# Nanobody mutations along a strand of a short chain dehydrogenase

A binder that lies along a β-strand has to satisfy backbone hydrogen bonds while fitting its side chains among those of the strand and its neighbors. At this site on a short chain dehydrogenase from Gammaproteobacteria, those neighbors include both nonpolar and positively charged residues. All structures and rankings here were predicted by computation, and none was tested experimentally.

Target sequence: MPANGRIIVIGSVNGDRVPFPGGSAYAMTKSALLGMVRGLARDFGSRGITVNLVQPGPTNTDMNPADGPMSGLMHGVMAIGRHATADEVAGLVSYLASPDAAIVTGAVHTIDGGFAA

Starting nanobody: QVQLVESGGGLVQPGGSLRLSCAASGFTVSDYAMAWFRQAPGKEREGVSWLAARGGITTYVDSVKDRFTISRHNANNTVYLQMNMLKPEDTAIYYCAAISGNYIVTPDDLFDYWGQGTQVTVSS

Predicted structure:
């Protein structure tokens, strides 16, 4: 994994969709990451460094457990109505860090079970 | 003042285990992306494992996948690297590093804070 040739940023699908009230500040901070990633891709391209944004949806972590109080509402807006596992998100990160992703840069990679669709 | 202090290194036989600790002061580890790097004699420093700020998203260099586990314990503001099935090629100085923001993987020269390192030697 050529870590010195990669910048990978973890954001949130809430940068693209806010289906419940109360999330405006969080959404603003997460939507700003797109502009940052595009800018960094331009800044670091001459070093052969790719820059990408991963946008997870609901993911089973301590901060957002799959059996938490909002799970039913979250699953209701998703095309695949369950939380992702941390390992599923890590798989996308691993691909972006791999040699096969050397031309993938300045892009948003949504992994959200269709939450933002 | 930010400080990262590694501990837990030592001499171990092949197949053995060690747990490295990285105690942080001056910032909250859950607000930072944390990583372990290593440098063997005569080699460039390489990333070993990465942990995103907040949450549990991790990634690993292929050579340590399924053998090493990075974790964060917020109550004691400490990051760990559990190293199992150690091999002679894992011999290196291991460094803990931190970068603020929403990163998981970056080049080593972008990390804001570094520990002084702890030696791991795997030898029969």
């Amino acid at each position: 994994m050529p870590a010195n040739g990669r910048i990978i940023v973890i954001g949130s699908v809430n940068g693209d969709r806010v289906p419940f009230p109360g999330g405006s500040a969080y959404a603003m901070t997460k939507s700003a990451l797109l502009g940052m990633v595009r800018g960094l891709a331009r800044d670091f391209g001459s070093r052969g460094i790719t820059v990408n944004l991963v946008q997870p949806g609901p993911t089973n972590t301590d901060m957002n457990p799959a059996d938490g109080p909002m799970s039913g509402l979250m699953h209701g807006v998703m095309a695949i109505g369950r939380h992702a596992t941390a390992d599923e998100v890590a798989g996308l990160v691993s691909y972006l860090a791999s040699p096969d992703a050397a031309i993938v840069t300045g892009a948003v990679h949504t992994i959200d079970g269709g939450f933002a669709a | 003042q930010v400080q990262l202090v590694e501990s837990g290194g030592g001499l171990v036989q092949p197949g053995g285990s060690l747990r490295l600790s990285c105690a942080a002061s001056g910032f909250t580890v859950s607000d930072y992306a944390m990583a372990w790097f290593r440098q063997a004699p005569g080699k460039e420093r390489e990333g070993v494992s990465w942990l995103a700020a907040r949450g549990g998203i991790t990634t690993y260099v292929d050579s340590v996948k399924d053998r090493f586990t990075i974790s964060r314990h917020n109550a004691n503001n400490t990051v760990y690297l559990q190293m199992n099935m150690l091999k002679p090629e894992d011999t290196a100085i291991y460094y803990c590093a931190a970068i603020s923001g929403n990163y998981i993987v970056t080049p080593d020269d972008l990390f804001d804070y570094w520990g002084q390192g702890t030696q791991v030697t795997v030898s029969s």

Residues are numbered sequentially along each chain, without an antibody numbering scheme. Target residues are labeled as such, and all others belong to the nanobody. In the starting model, CDR3 paired with the backbone of target I8 and I10, while CDR2 rested on a helix bearing target V89 and V93. Each mutant was made from the current lead, the best design up to that point, and compared with it.

## CDR3 along the target strand

Y103N replaced an aromatic ring that packed against target I7 and V9. The mutant ranked worse than the starting design. The asparagine only grazed target I7, I8 and V9, and W50 lost contact with target M1. A short polar amide was probably a poor partner for these aliphatic side chains.

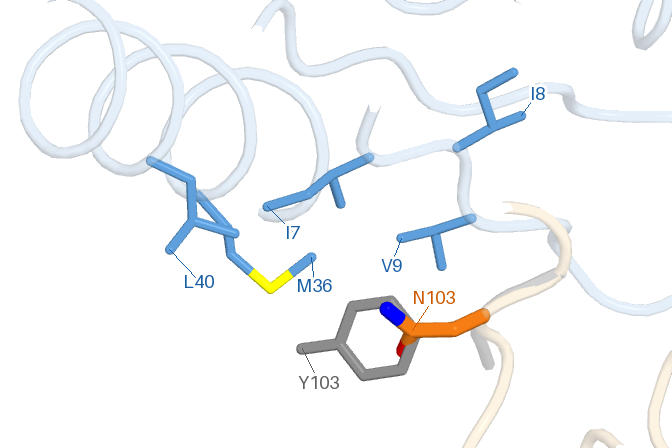
Y103N is shown near target I7, I8, V9, M36 and L40, with the old side chain in gray, the new one in orange and target residues in blue. Only one of the repeated predictions is pictured each time, with dashes for its possible hydrogen bonds; a bond that most other predictions lack is treated as absent in the text.

V105S altered a residue that both packed against target I8 and formed a backbone hydrogen bond with it. This was computed to be strongly unfavorable. Serine kept neither interaction and merely brushed the target, which suggested that a nonpolar, β-branched side chain helped hold this stretch in place.

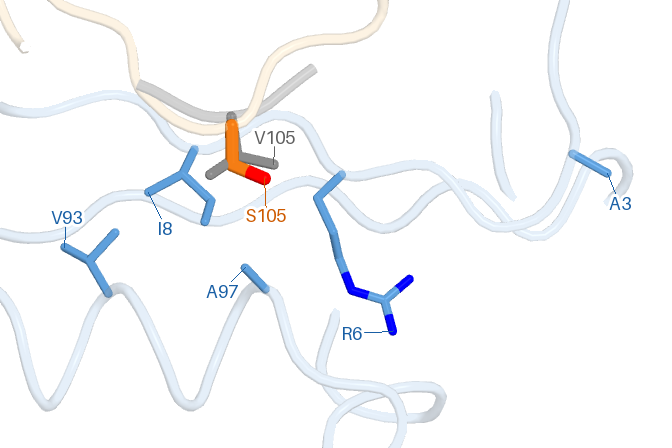
V105S with target A3, R6, I8, V93 and A97.

P107N removed a proline that lay against target N4, I7 and I49. The mutant ranked better and became the current lead. N107 kept the contact with target I49 and hydrogen-bonded to the backbone of target R6. Elsewhere, T106 gained packing with target R6 and I57 with target I10, while W50 lost target M1. Unlike proline, asparagine can donate hydrogen bonds, which likely suited the exposed backbone here.

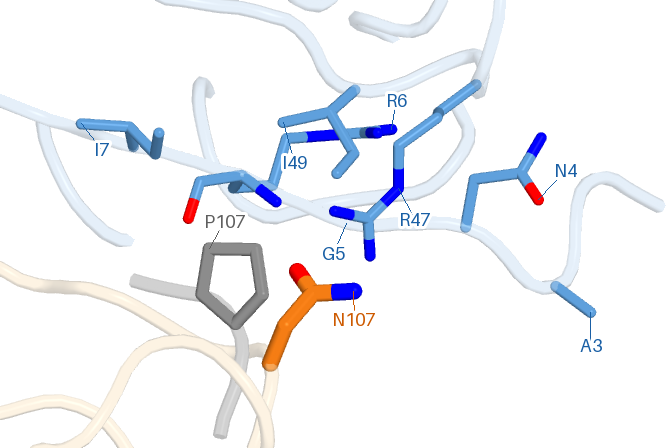
P107N with target A3, N4, G5, R6, I7, R47 and I49.

Y103R exchanged the tyrosine, now resting on target V9, for a long cationic side chain. It ranked far worse. The nanobody shifted on the target, leaving R103 in faint contact with target N14 and costing I104 its packing with target I8 and V93. The nonpolar surroundings presumably could not accommodate the charge.

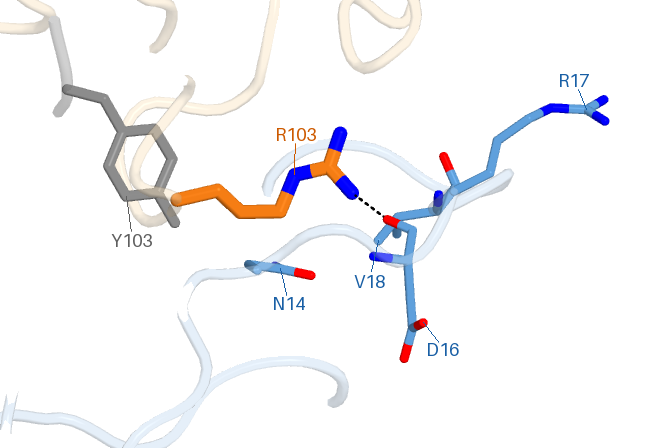
Y103R with target N14, D16, R17 and V18, the old binder laid onto the new pose.

N102P changed a residue that touched target I10 and shared a backbone hydrogen bond with it. The mutation was computed to be highly unfavorable. The hydrogen bond survived, but position 102 no longer packed against target I10, and I104 came away from target I8 and V93. Proline's constrained backbone may have distorted the adjoining strand.

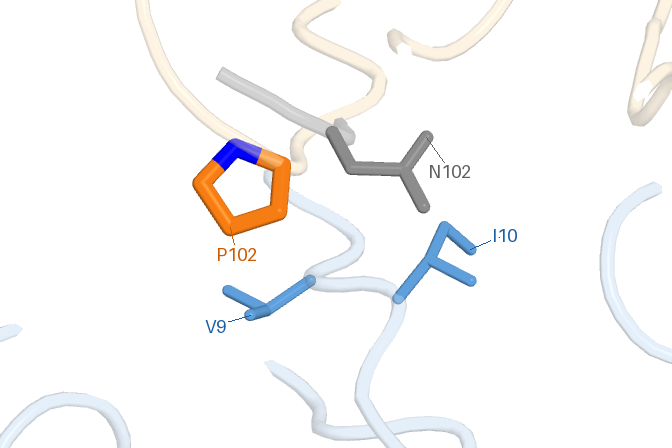
N102P with target V9 and I10.

I104Y enlarged a side chain that contacted target I8 and V93, at a position also bonded to the target I8 backbone. This mutant ranked far below the current lead. Tyrosine retained the backbone bond and the target V93 contact but lost packing with target I8, and I57 lost target I10 and V93. The ring was probably too bulky for the space between strand and helix.

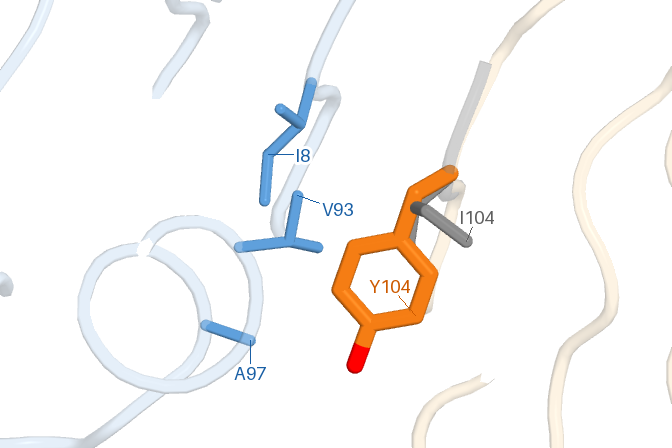
I104Y with target I8, V93 and A97.

## The CDR3 salt bridge and the nonpolar core

D109I replaced the aspartate that formed a salt bridge with target R47. The result was a far worse ranking. Isoleucine found no stable partner, and N107 lost its hydrogen bond to the target R6 backbone. The charge pair appeared to anchor this end of the loop.

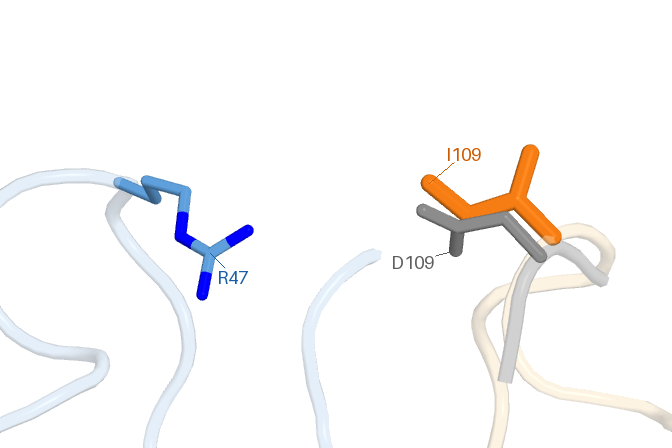
D109I with target R47.

Y103V put a small branched side chain in place of the tyrosine on target V9. It was computed to be favorable, and the mutant became the current lead. Valine maintained that packing, and T59 gained a hydrogen bond to target S94. Unlike asparagine and arginine, valine is nonpolar and strongly favors β-strands, so it may have seated the loop better without needing the bulk of a ring.

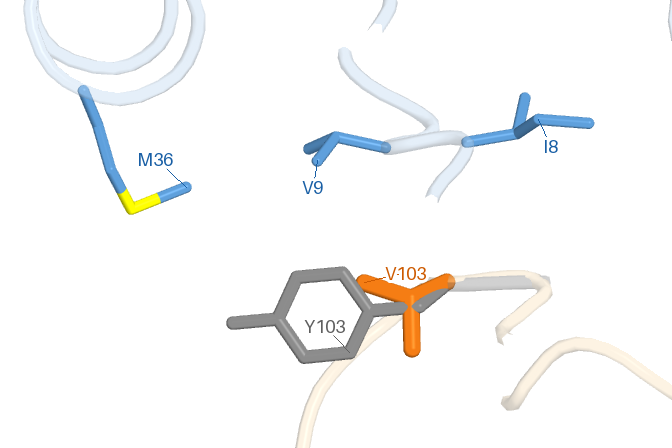
Y103V with target I8, V9 and M36.

I104L moved the branch point of the side chain that packed against target I8 and V93. The mutant ranked worse. Leucine kept the backbone bond and the target V93 contact, but packing with target I8 disappeared, as did the bond from T59 to target S94. Because the two residues are isomers, shape was the likely cause.

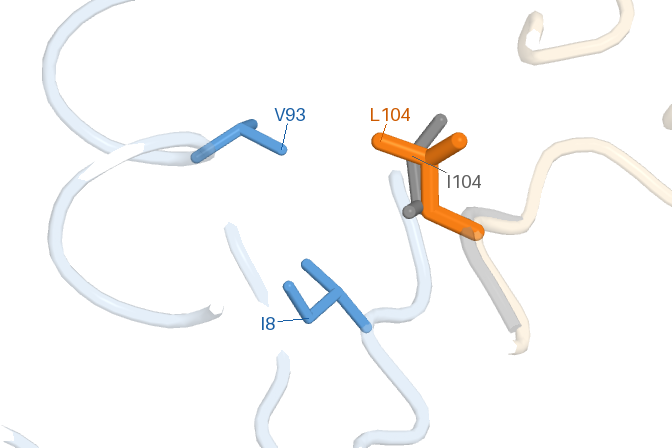
I104L with target I8 and V93.

## The helix contact and neighboring CDR3 positions

G55V, I57V and T106V were introduced together. G55 had lain at the fringe of target T61 and A86, I57 had packed against target V89 and V93, and T106 had touched target R6 and hydrogen-bonded to its backbone. The combination was computed to be unfavorable. V55 reached target T61, V57 contacted target I10 and V93 but not V89, and V106 packed against target M1 and R6. Position 106 kept its main-chain bond but lost the one made by the hydroxyl, and T59 lost its bond to target S94. The added packing may not have repaid these losses, although no single mutation could be blamed.

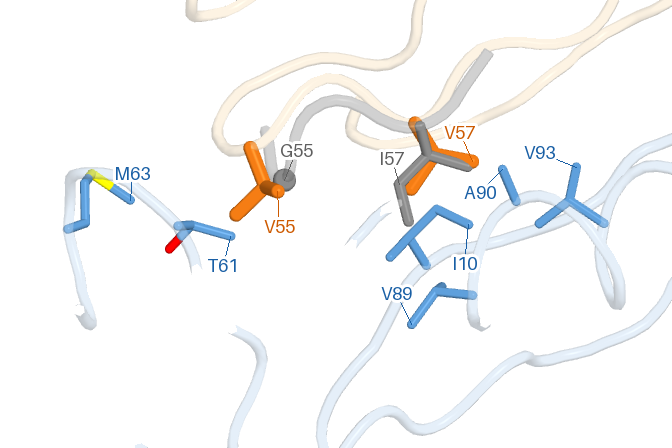
I57V and G55V with target I10, T61, M63, V89, A90 and V93.

V103W, I104M and V105W changed consecutive residues that packed against target V9, target I8 and V93, and target I7, respectively. The mutant ranked far worse. W103 met target I7 and L40, M104 moved to target I10, and W105 met target I8 and A97. Positions 104 and 105 both bonded to the target I8 backbone, but I57 lost target V93. Bulk and the loss of β-branching plausibly disturbed the fit, though the individual effects were not separated.

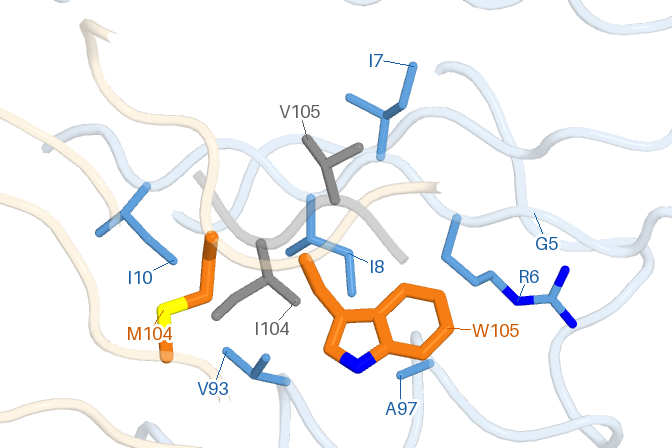
I104M and V105W with target G5, R6, I7, I8, I10, V93 and A97.

D109E lengthened the acidic side chain paired with target R47. The ranking was essentially unchanged, and the current lead was kept. Glutamate preserved the salt bridge, and R54 no longer sat near the like charge of target K30. Taken with D109I, this suggested that charge mattered more than length at position 109.

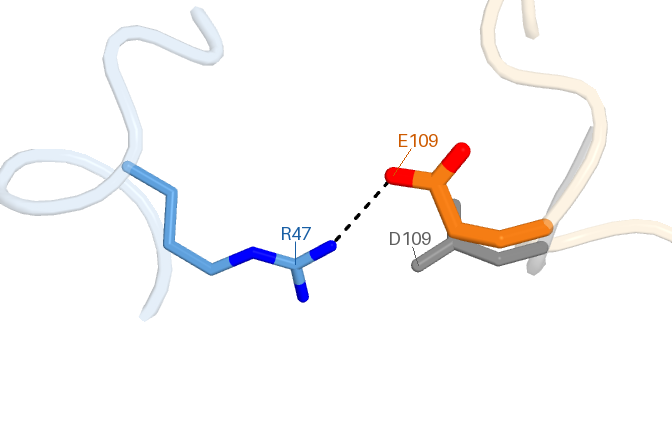
D109E with target R47.

I104V shortened the residue lying against target I8 and V93. It was computed to be neutral and was not carried forward. Valine kept both contacts and the backbone bond. It shares isoleucine's β-branch, which leucine and tyrosine lack, and that branch probably supported packing with target I8.

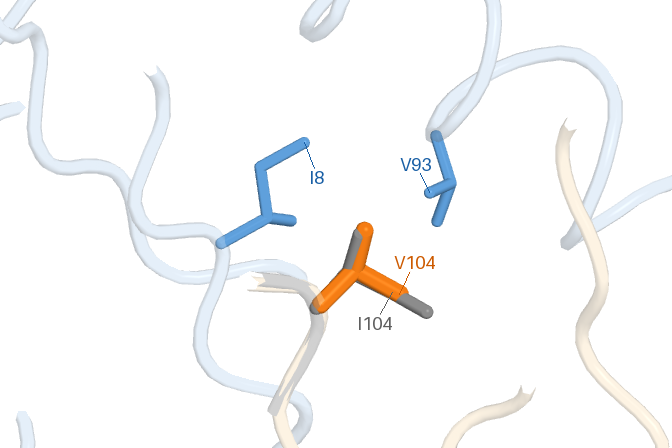
I104V with target I8 and V93.

## Peripheral loops and the paired strand

V29F, R54E and D109E were combined in one mutant. V29, in CDR1, had no persistent target contact, R54 lay near the positive charge of target K30, and D109 paired with target R47. The mutant ranked better and became the current lead with all three mutations. E109 retained the salt bridge, while neither F29 nor E54 made a stable contact. Relief of repulsion from target K30 may have helped, but that close approach had also vanished with D109E alone, without benefit. The contacts therefore did not settle the source of the gain.

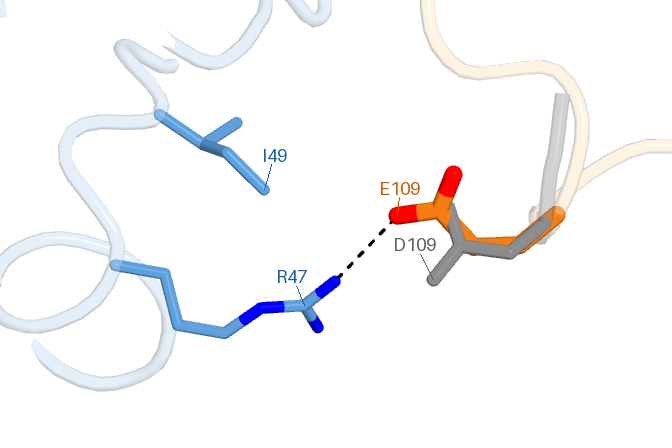
D109E with target R47 and I49.

G56D, V105G and N107P altered a glycine that grazed target A86, the valine on target I7, and the asparagine bonded to the backbone of target N4 and R6. Together they were computed to be strongly unfavorable. D56 had no lasting contact, G105 only skimmed the target, and P107 touched target I7 without the former hydrogen bonds. T106 lost its packing and side-chain bond with target R6, and T59 lost its bond to target S94. The result agreed with the earlier single mutations at 105 and 107, but did not isolate any one cause.

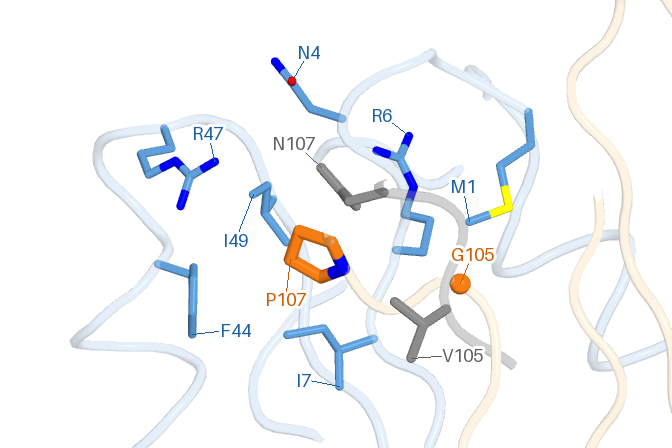
N107P and V105G with target M1, N4, R6, I7, F44, R47 and I49.

V105I added a carbon to the side chain resting on target I7. The mutant ranked about level with the current lead, which was retained. Isoleucine made the same contact, consistent with either β-branched hydrocarbon suiting this position.

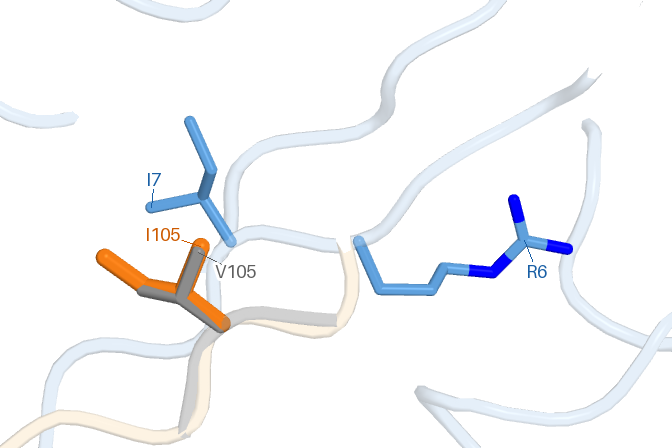
V105I with target R6 and I7.

I104D placed a carboxylate where isoleucine had packed against target I8 and V93. It ranked far worse. The backbone bond and target V93 contact persisted, but packing with target I8 was lost, and T59 traded its bond to target S94 for contact with target V93. Shielding an unpaired charge from water among nonpolar residues was probably costly.

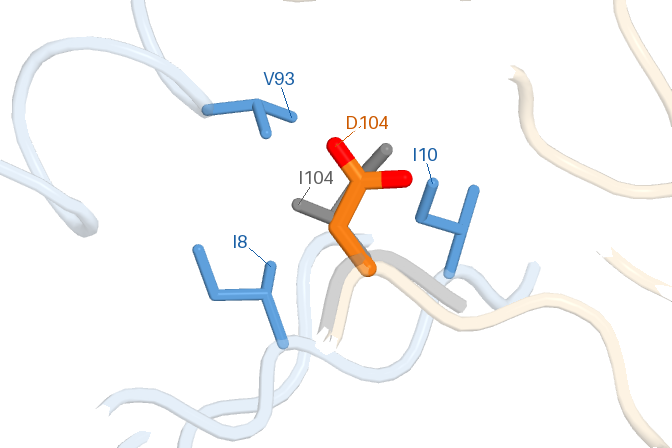
I104D with target I8, I10 and V93.

G55D, N102K and I104V changed the glycine bordering target T61 and A86, the asparagine on target I10, and the isoleucine on target I8 and V93. This set was computed to be unfavorable. K102 and V104 preserved their predecessors' contacts and T59 gained packing with target V93, but D55 approached the negative charge of target D62. Since I104V had been neutral alone, that repulsion was a plausible cause, although N102K could not be excluded.

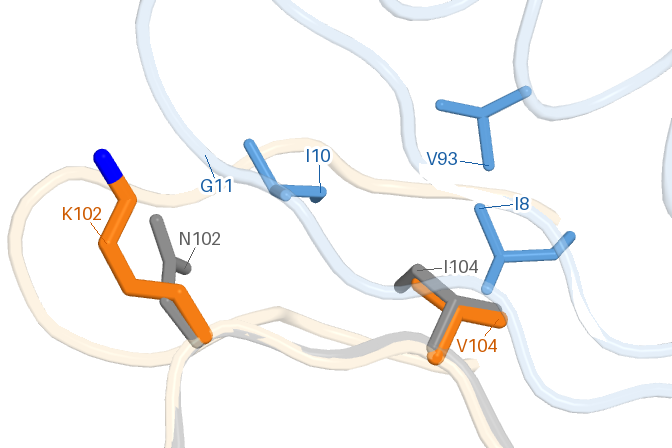
I104V and N102K with target I8, I10, G11 and V93.

## What the predictions favor at this site

The best design overall carried V29F, R54E, Y103V, P107N and D109E. It ranked far better than the starting nanobody, and its interface was predicted with confidence.

Final sequence: QVQLVESGGGLVQPGGSLRLSCAASGFTFSDYAMAWFRQAPGKEREGVSWLAAEGGITTYVDSVKDRFTISRHNANNTVYLQMNMLKPEDTAIYYCAAISGNVIVTNDELFDYWGQGTQVTVSS

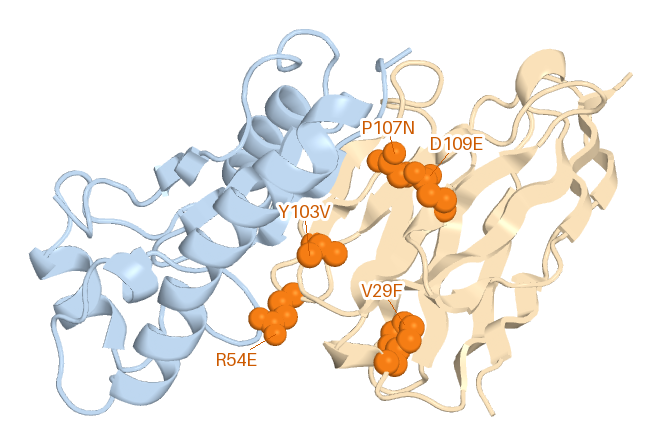
The whole final complex, with the target in pale blue, the binder in pale orange and side chains that differ from the start as orange spheres.

The predictions favored a CDR3 that extended the target's sheet, with backbone bonds from positions 102, 104 and 106 to target I10, I8 and R6. Its center suited compact, nonpolar, β-branched residues: valine at 103 against target V9, isoleucine or valine at 104 against target I8 and V93, and either of these at 105 against target I7. Further along, the models favored asparagine at 107 to bond with the target backbone, and either acidic residue at 109 to pair with target R47. T106, L110 on target I7 and F44, I57 on the helix and T59 at target S94 completed the modeled interface, though none was tested by a single mutation.

The predictions disfavored proline at 102, polar or charged replacements at 103 to 105, leucine or tyrosine at 104, and loss of the acid at 109. With less certainty, because the evidence came from combined mutations, they also argued against crowding the strand with large side chains and placing an acid beside target D62.